# Side-chain swaps in a minibinder against an Hsp90 activator homologue

A methionine sits at the centre of the site on the target, an Activator of Hsp90 ATPase homologue 1/2-like C-terminal domain-containing protein. It belongs to a helical surface flanked by strands and loops.

Target sequence: MNLKFTVQTKIQKSLEVVFQAVYDPKQLSGYFTTGGASGPLKPGTEVIWKFEDFPSEEGVRVFVKEVEMNSKIVLEWDAHEGGYESQNELLTTGGYKTRTEMIFESLDSNNTLVKITESGWRESQAALDGSYMNCQGWMNMSCCLKAYLEYGINLRKGFF

Starting design, an 84-residue minibinder: SEELKKINVELIKQILYLFVAVAMAEQYWLQNGGKDRAEYKAKLEKLMARLAKVMAHPKISPRVRALGEDVKAVMEGFEALLNS

Predicted starting complex, target first:
Amino acid sequence: MNLKFTVQTKIQKSLEVVFQAVYDPKQLSGYFTTGGASGPLKPGTEVIWKFEDFPSEEGVRVFVKEVEMNSKIVLEWDAHEGGYESQNELLTTGGYKTRTEMIFESLDSNNTLVKITESGWRESQAALDGSYMNCQGWMNMSCCLKAYLEYGINLRKGFF
Amino acid sequence: SEELKKINVELIKQILYLFVAVAMAEQYWLQNGGKDRAEYKAKLEKLMARLAKVMAHPKISPRVRALGEDVKAVMEGFEALLNS
Repeated sequence: MNLKFTVQTKIQKSLEVVFQAVYDPKQLSGYFTTGGASGPLKPGTEVIWKFEDFPSEEGVRVFVKEVEMNSKIVLEWDAHEGGYESQNELLTTGGYKTRTEMIFESLDSNNTLVKITESGWRESQAALDGSYMNCQGWMNMSCCLKAYLEYGINLRKGFF
Repeated sequence: SEELKKINVELIKQILYLFVAVAMAEQYWLQNGGKDRAEYKAKLEKLMARLAKVMAHPKISPRVRALGEDVKAVMEGFEALLNS
């Protein structure tokens, strides 16, 4: 059984511009990976994402599973679970990966719909709690992408 | 002017924070099987009131107002779903 969630956002920029803002590590680090991104999202490679507001010496390892240029990016990463229990346990790896699918659709020449779906969460309260954390994270990322492209601001800086 | 730019950057941030809040509220409601409609209606009403205050700012730019209208449409969509 696989829990999943989808978030979506309309961005008032062309398809190619929006896609490049995610694909290009320099742009991505201007609104999302504020601690750096190790490379572009090339299929079959692993990239490292770092966040100033969530420091980690090793960063977050992201496997790029599929890319259809200007259309789709599919990522896999370790599922992290928990974080809402009374013991205040931090998120821990669940020993499995989730799949994130980003779909970029042109609404017209100056408007793009970005849909982000993460799936593969197992059936447990710890996994559900982890999925809520990631859902919030991707929705925040979508808003930061919109702010970056439409207004030239880094909304994530100082957010967390 | 620089002051107007700073004001409108702050207004953009407030509007986008409300967008995250309504999107998350809708997502949680759907994941909860659509239960507790009254609780989510009350939460949505508060978010709509906060958005209205931000959009009433006398120095809001037309571009930032348009962003607010887009978020208002999202809130109205969720409201229609809660009322269905």

All structures and binding effects were computational predictions, not experimental measurements.

The binder's first helix crossed that methionine, Met139, running from target Ile153 to Tyr132, while its third helix met target Tyr151. Each variant was made from, and compared with, the best design up to that point, called the reference. All swaps were in the binder.

## Y28H

Binder Tyr28, late in the first helix, rested against target Tyr132. With histidine there, the variant was predicted to bind far more tightly and became the reference. His28 kept that contact and also reached target Tyr84, forming a hydrogen bond. The smaller side chain may have fitted a space that suited tyrosine poorly.

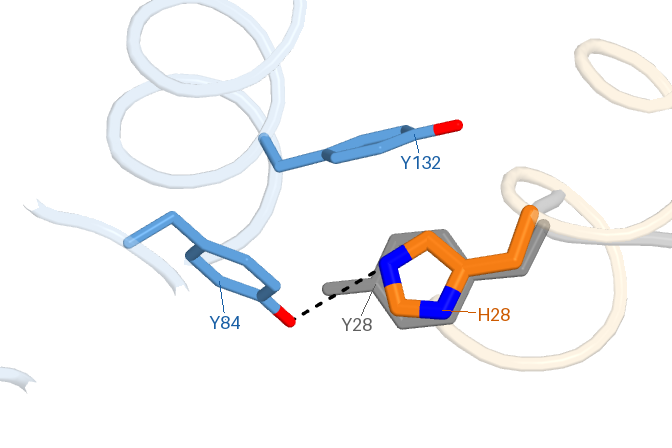
Y28H, with the old side chain in gray, the new one in orange, and target Tyr84 and Tyr132 in blue. These views use one predicted model apiece and draw its polar contacts as dashes; only those that persist from model to model count as bonds in the text.

## V20Y and A23T

Midway along the first helix, Val20 touched target Met139, Cys143 and Phe159, and Ala23 touched Met139. The pair of swaps was expected to help and was carried forward. Tyr20 lay against target Gln136, Met139, Asn140 and Phe159, while Thr23 stayed on Met139. A large ring with a polar tip plausibly suited this mix of amides and nonpolar groups, although neither swap was tried alone.

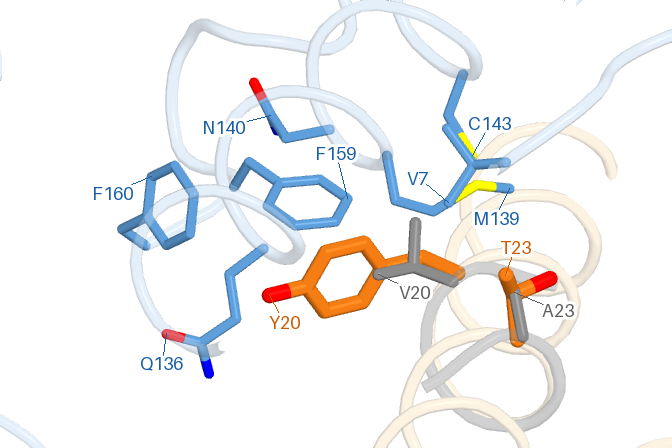
V20Y and A23T with nearby target residues, including Gln136, Met139, Asn140 and Phe159.

## I12S and Y17F

In the first helix, Ile12 contacted target Tyr151 and Ile153, and Tyr17 contacted target Phe159. This variant was predicted to bind far more weakly and was set aside. It could not be placed reliably on the target, so its contacts were unknown. Serine may have left a hydrophobic patch uncovered, but loss of the tyrosine hydroxyl could also have contributed.

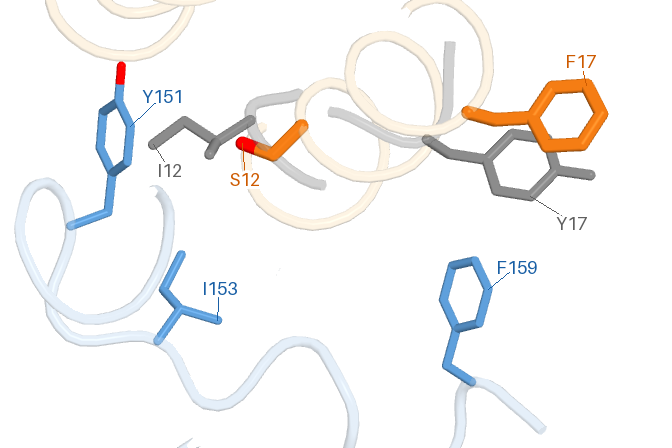
I12S and Y17F with target Tyr151, Ile153 and Phe159.

## M24V and A66E

First-helix Met24 lay against target Cys135, Gln136 and Met139; third-helix Ala66 had no stable contact. Tighter binding was predicted, making this variant the reference. Val24 retained target Gln136 and Met139, and Glu66 stayed off the interface. Binder Thr23 now reached target Val7, and binder Gln27 reached Phe5 and Thr6. The compact valine may have let the helix settle toward that strand, though its effect was not separated from the glutamate's.

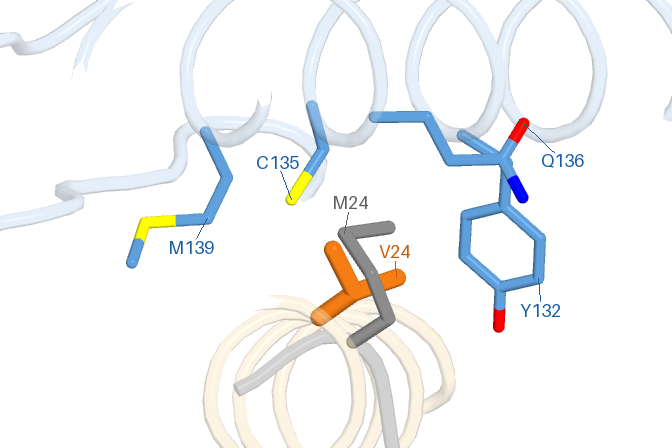
M24V beside target Tyr132, Cys135, Gln136 and Met139.

## I12V and F19M

Ile12 sat on target Tyr151 and Ile153, and Phe19, two turns further along, on target Thr9, Met139 and Cys143. Predicted binding hardly moved, and the reference stood. Val12 kept the same partners, while Met19 lost Thr9. Both replacements probably preserved enough nonpolar surface.

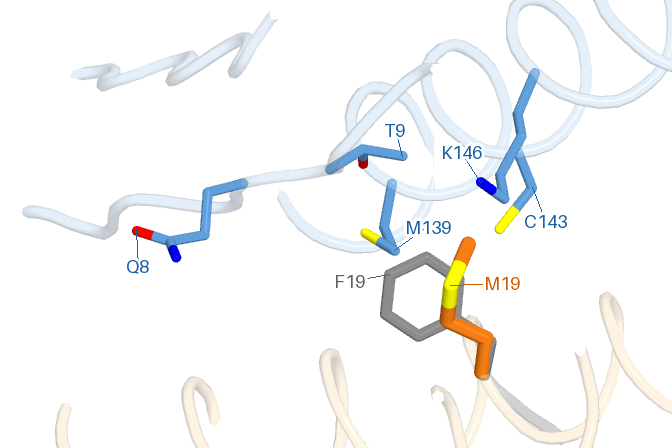
F19M near target Thr9, Met139 and Cys143.

## Y17R

Binder Tyr17 leaned on target Phe159. Arginine was expected neither to help nor to hurt, and was not kept. It held that contact and formed hydrogen bonds to the target backbone at Gly158 and Phe159. These may only have replaced bonds to water.

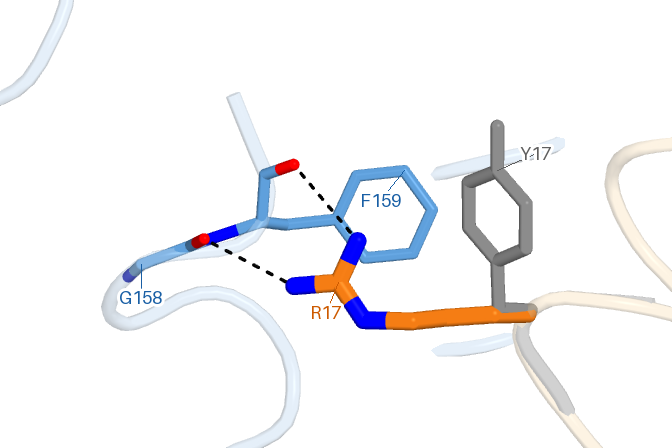
Y17R beside target Gly158 and Phe159.

## L67A

Leu67, in the third helix, touched target Tyr151. The alanine variant was predicted to bind about as tightly, leaving the reference unchanged. Ala67 only grazed Tyr151 and binder Ile12 lost target Ile153, while binder Asp70 formed a salt bridge with target Lys10. Either the lost packing mattered little or the bridge offset it.

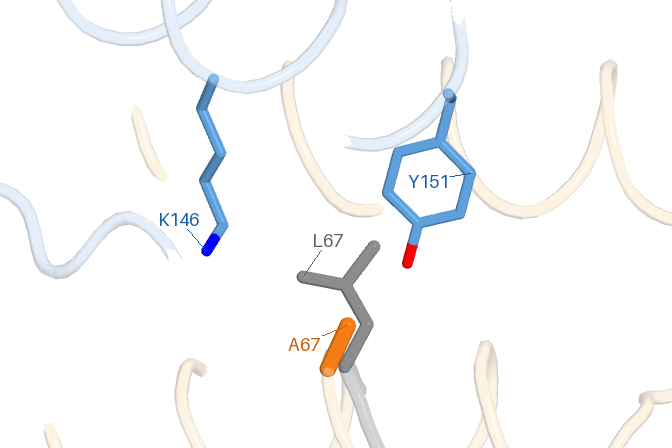
L67A with target Lys146 and Tyr151.

## F19Q and L81E

Phe19 covered target Thr9, Met139 and Cys143, whereas third-helix Leu81 made no lasting contact. The swaps were expected to make little difference and were dropped. Gln19 still met Met139 and Cys143, and Glu81 found no steady partner, suggesting that position 19 did not require a ring.

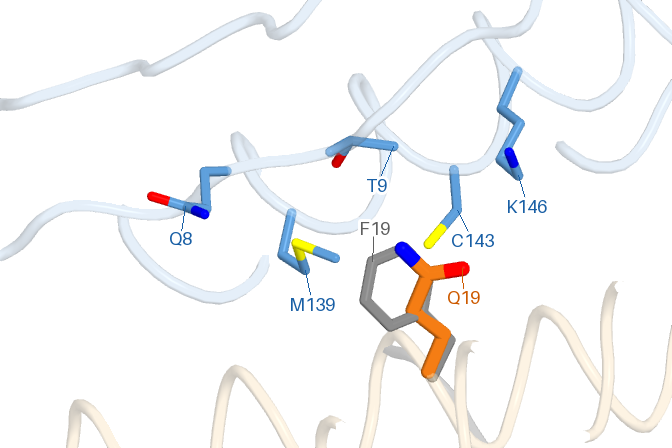
F19Q near target Thr9, Met139 and Cys143.

## F19Y

The same phenylalanine, lying over target Thr9, Met139 and Cys143, was swapped for tyrosine. No appreciable change in binding was predicted, so the reference remained. Tyr19 kept those contacts and added a hydrogen bond to the backbone of target Gln8, perhaps just repaying the cost of removing water from its hydroxyl.

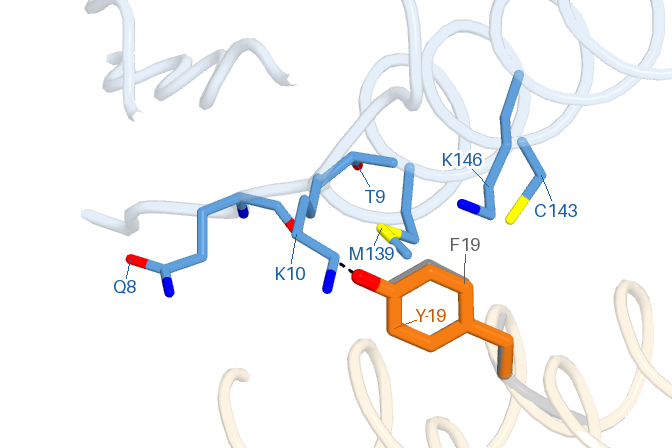
F19Y near target Gln8, Thr9, Met139 and Cys143.

## V9D

Val9, early in the first helix, touched target Ile153. Aspartate was expected to be roughly neutral in effect and was not adopted. Asp9 still touched Ile153; at this edge of the interface, its charge could probably remain in water.

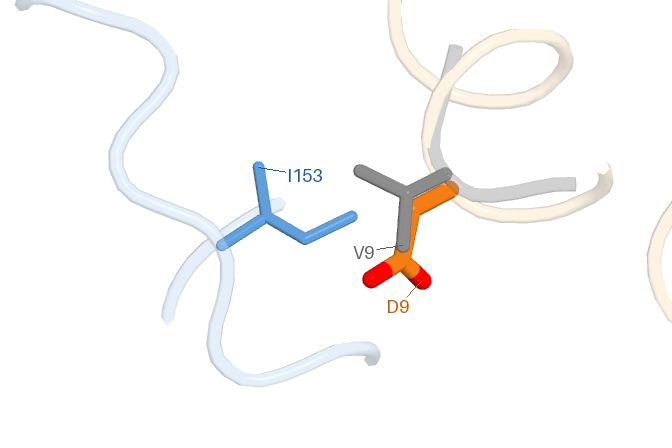
V9D beside target Ile153.

## H28F and Y40V

In the reference, His28 contacted target Tyr84, Tyr132, Cys135 and Gln136, with hydrogen bonds to Tyr84 and the Tyr132 backbone. Second-helix Tyr40 just brushed target Tyr132. The variant was predicted to bind much like the reference, which was retained. Phe28 kept the packing without the hydrogen bonds, and Val40 had no stable contact. Fit at position 28 therefore seemed to matter more than hydrogen bonding.

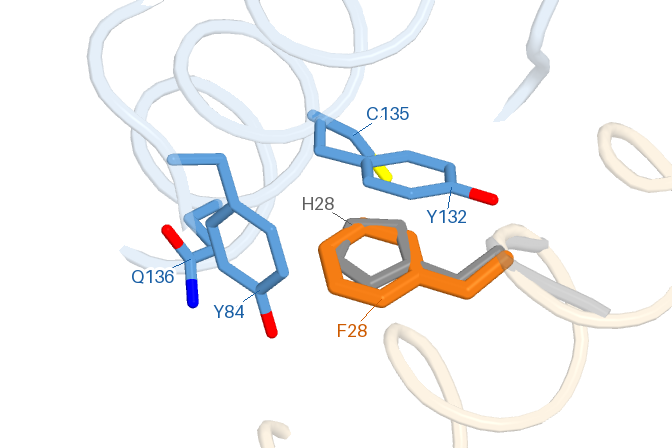
H28F among target Tyr84, Tyr132, Cys135 and Gln136.

## L30V and R63P

First-helix Leu30 scarcely reached target Asn2. Third-helix Arg63 lay on target Tyr151 and hydrogen-bonded to the backbone of Glu150. Together the swaps were expected to hurt greatly, and they were discarded. The binder adopted a different pose, with Val30 on target Leu128 and Pro63 on target Gln12. Proline cannot supply arginine's hydrogen bond and can distort helices, making it the likelier cause, though it was not tested alone.

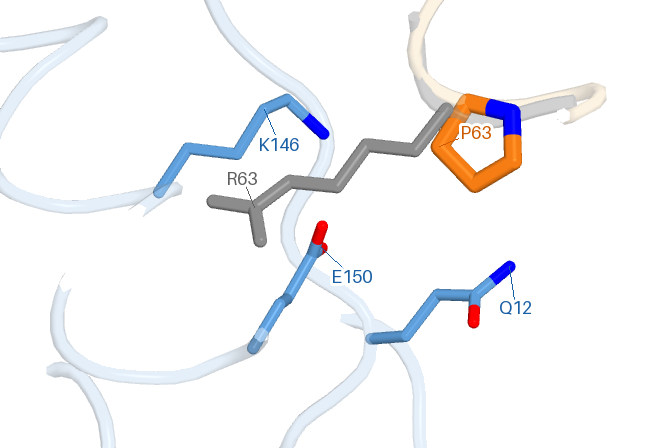
R63P, with the old binder laid onto the new pose, near target Gln12, Lys146 and Glu150.

## H28V and Q31V

His28 was hydrogen-bonded to target Tyr84 and Tyr132. A turn later, Gln31 touched target Asn2, Leu3, Phe5 and Tyr132, with hydrogen bonds to Asn2, Leu3 and Ser131. Similar binding was predicted for the double valine variant, and the reference held. Val28 retained only Tyr132, while Val31 packed against Leu3, Phe5 and Tyr132. Binder Asn32 gained a hydrogen bond to target Tyr132, and binder Asp70 a salt bridge to Lys10, possibly compensating for the losses.

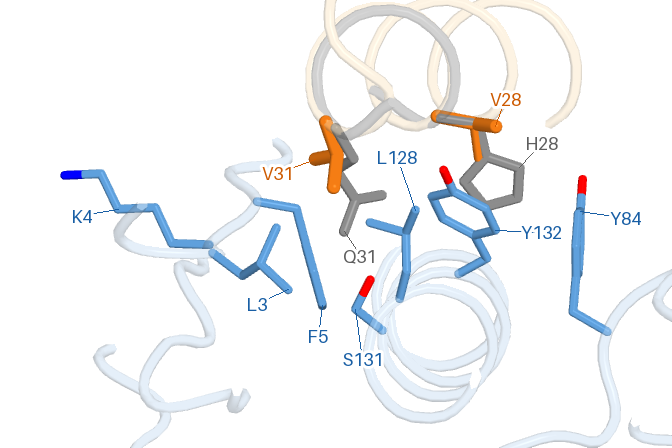
H28V and Q31V near target Leu3, Phe5, Tyr84 and Tyr132.

## V9E and N32K

At opposite ends of the first helix's contact face, Val9 met target Ile153 and Asn32 met target Leu128. These swaps were expected to have little effect and were not kept. Glu9 stayed on Ile153, while Lys32 left Leu128 and skimmed target Tyr132. Both charges probably remained exposed to solvent.

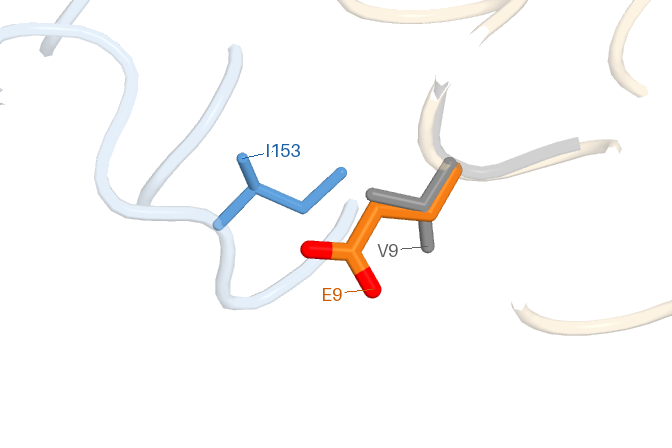
V9E beside target Ile153.

## V9A and Y40Q

Val9 rested on target Ile153, and Tyr40 lightly touched target Tyr132. Predicted binding stayed about level, and the reference was kept. Ala9 made only marginal contact and Gln40 none that persisted, while binder Asp70 paired with target Lys10. Both swapped positions appeared peripheral.

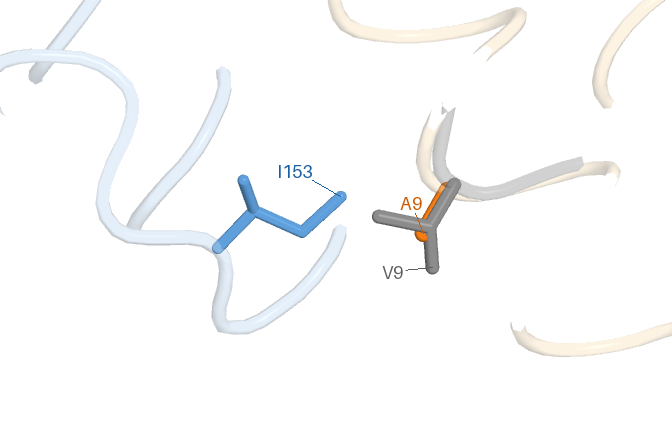
V9A beside target Ile153.

## Y28H, V20Y, A23T, M24V and A66E combined

The best design carried these five swaps. It was predicted to bind far more tightly than the starting design, with a confidently modelled interface.

Final sequence: SEELKKINVELIKQILYLFYAVTVAEQHWLQNGGKDRAEYKAKLEKLMARLAKVMAHPKISPRVRELGEDVKAVMEGFEALLNS

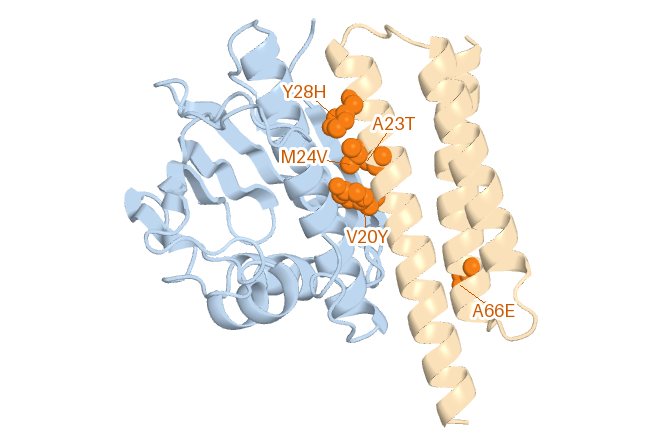
The final complex, with the target in pale blue, the binder in pale orange and side chains that differ from the start as orange spheres.

The predictions favored a first helix that covered target Met139 with Tyr20, Thr23 and a compact Val24, although each arrived in a paired swap. Binder Leu16 packed against target Lys146, Ala147 and Leu155, and binder Gln27 reached the neighbouring strand. Beside target Tyr132, position 28 favored histidine over tyrosine, with phenylalanine and valine tolerated in paired swaps.

Binder positions 9, 17, 19, 31 and 67 accepted quite different side chains, and extra hydrogen bonds at 17 or 19 brought no predicted gain. Around target Tyr151, the predictions favored keeping a branched hydrophobic residue at binder position 12 and arginine at 63. Serine at 12 and proline at 63 were the swaps to avoid, with the caveat that each was assessed only alongside another.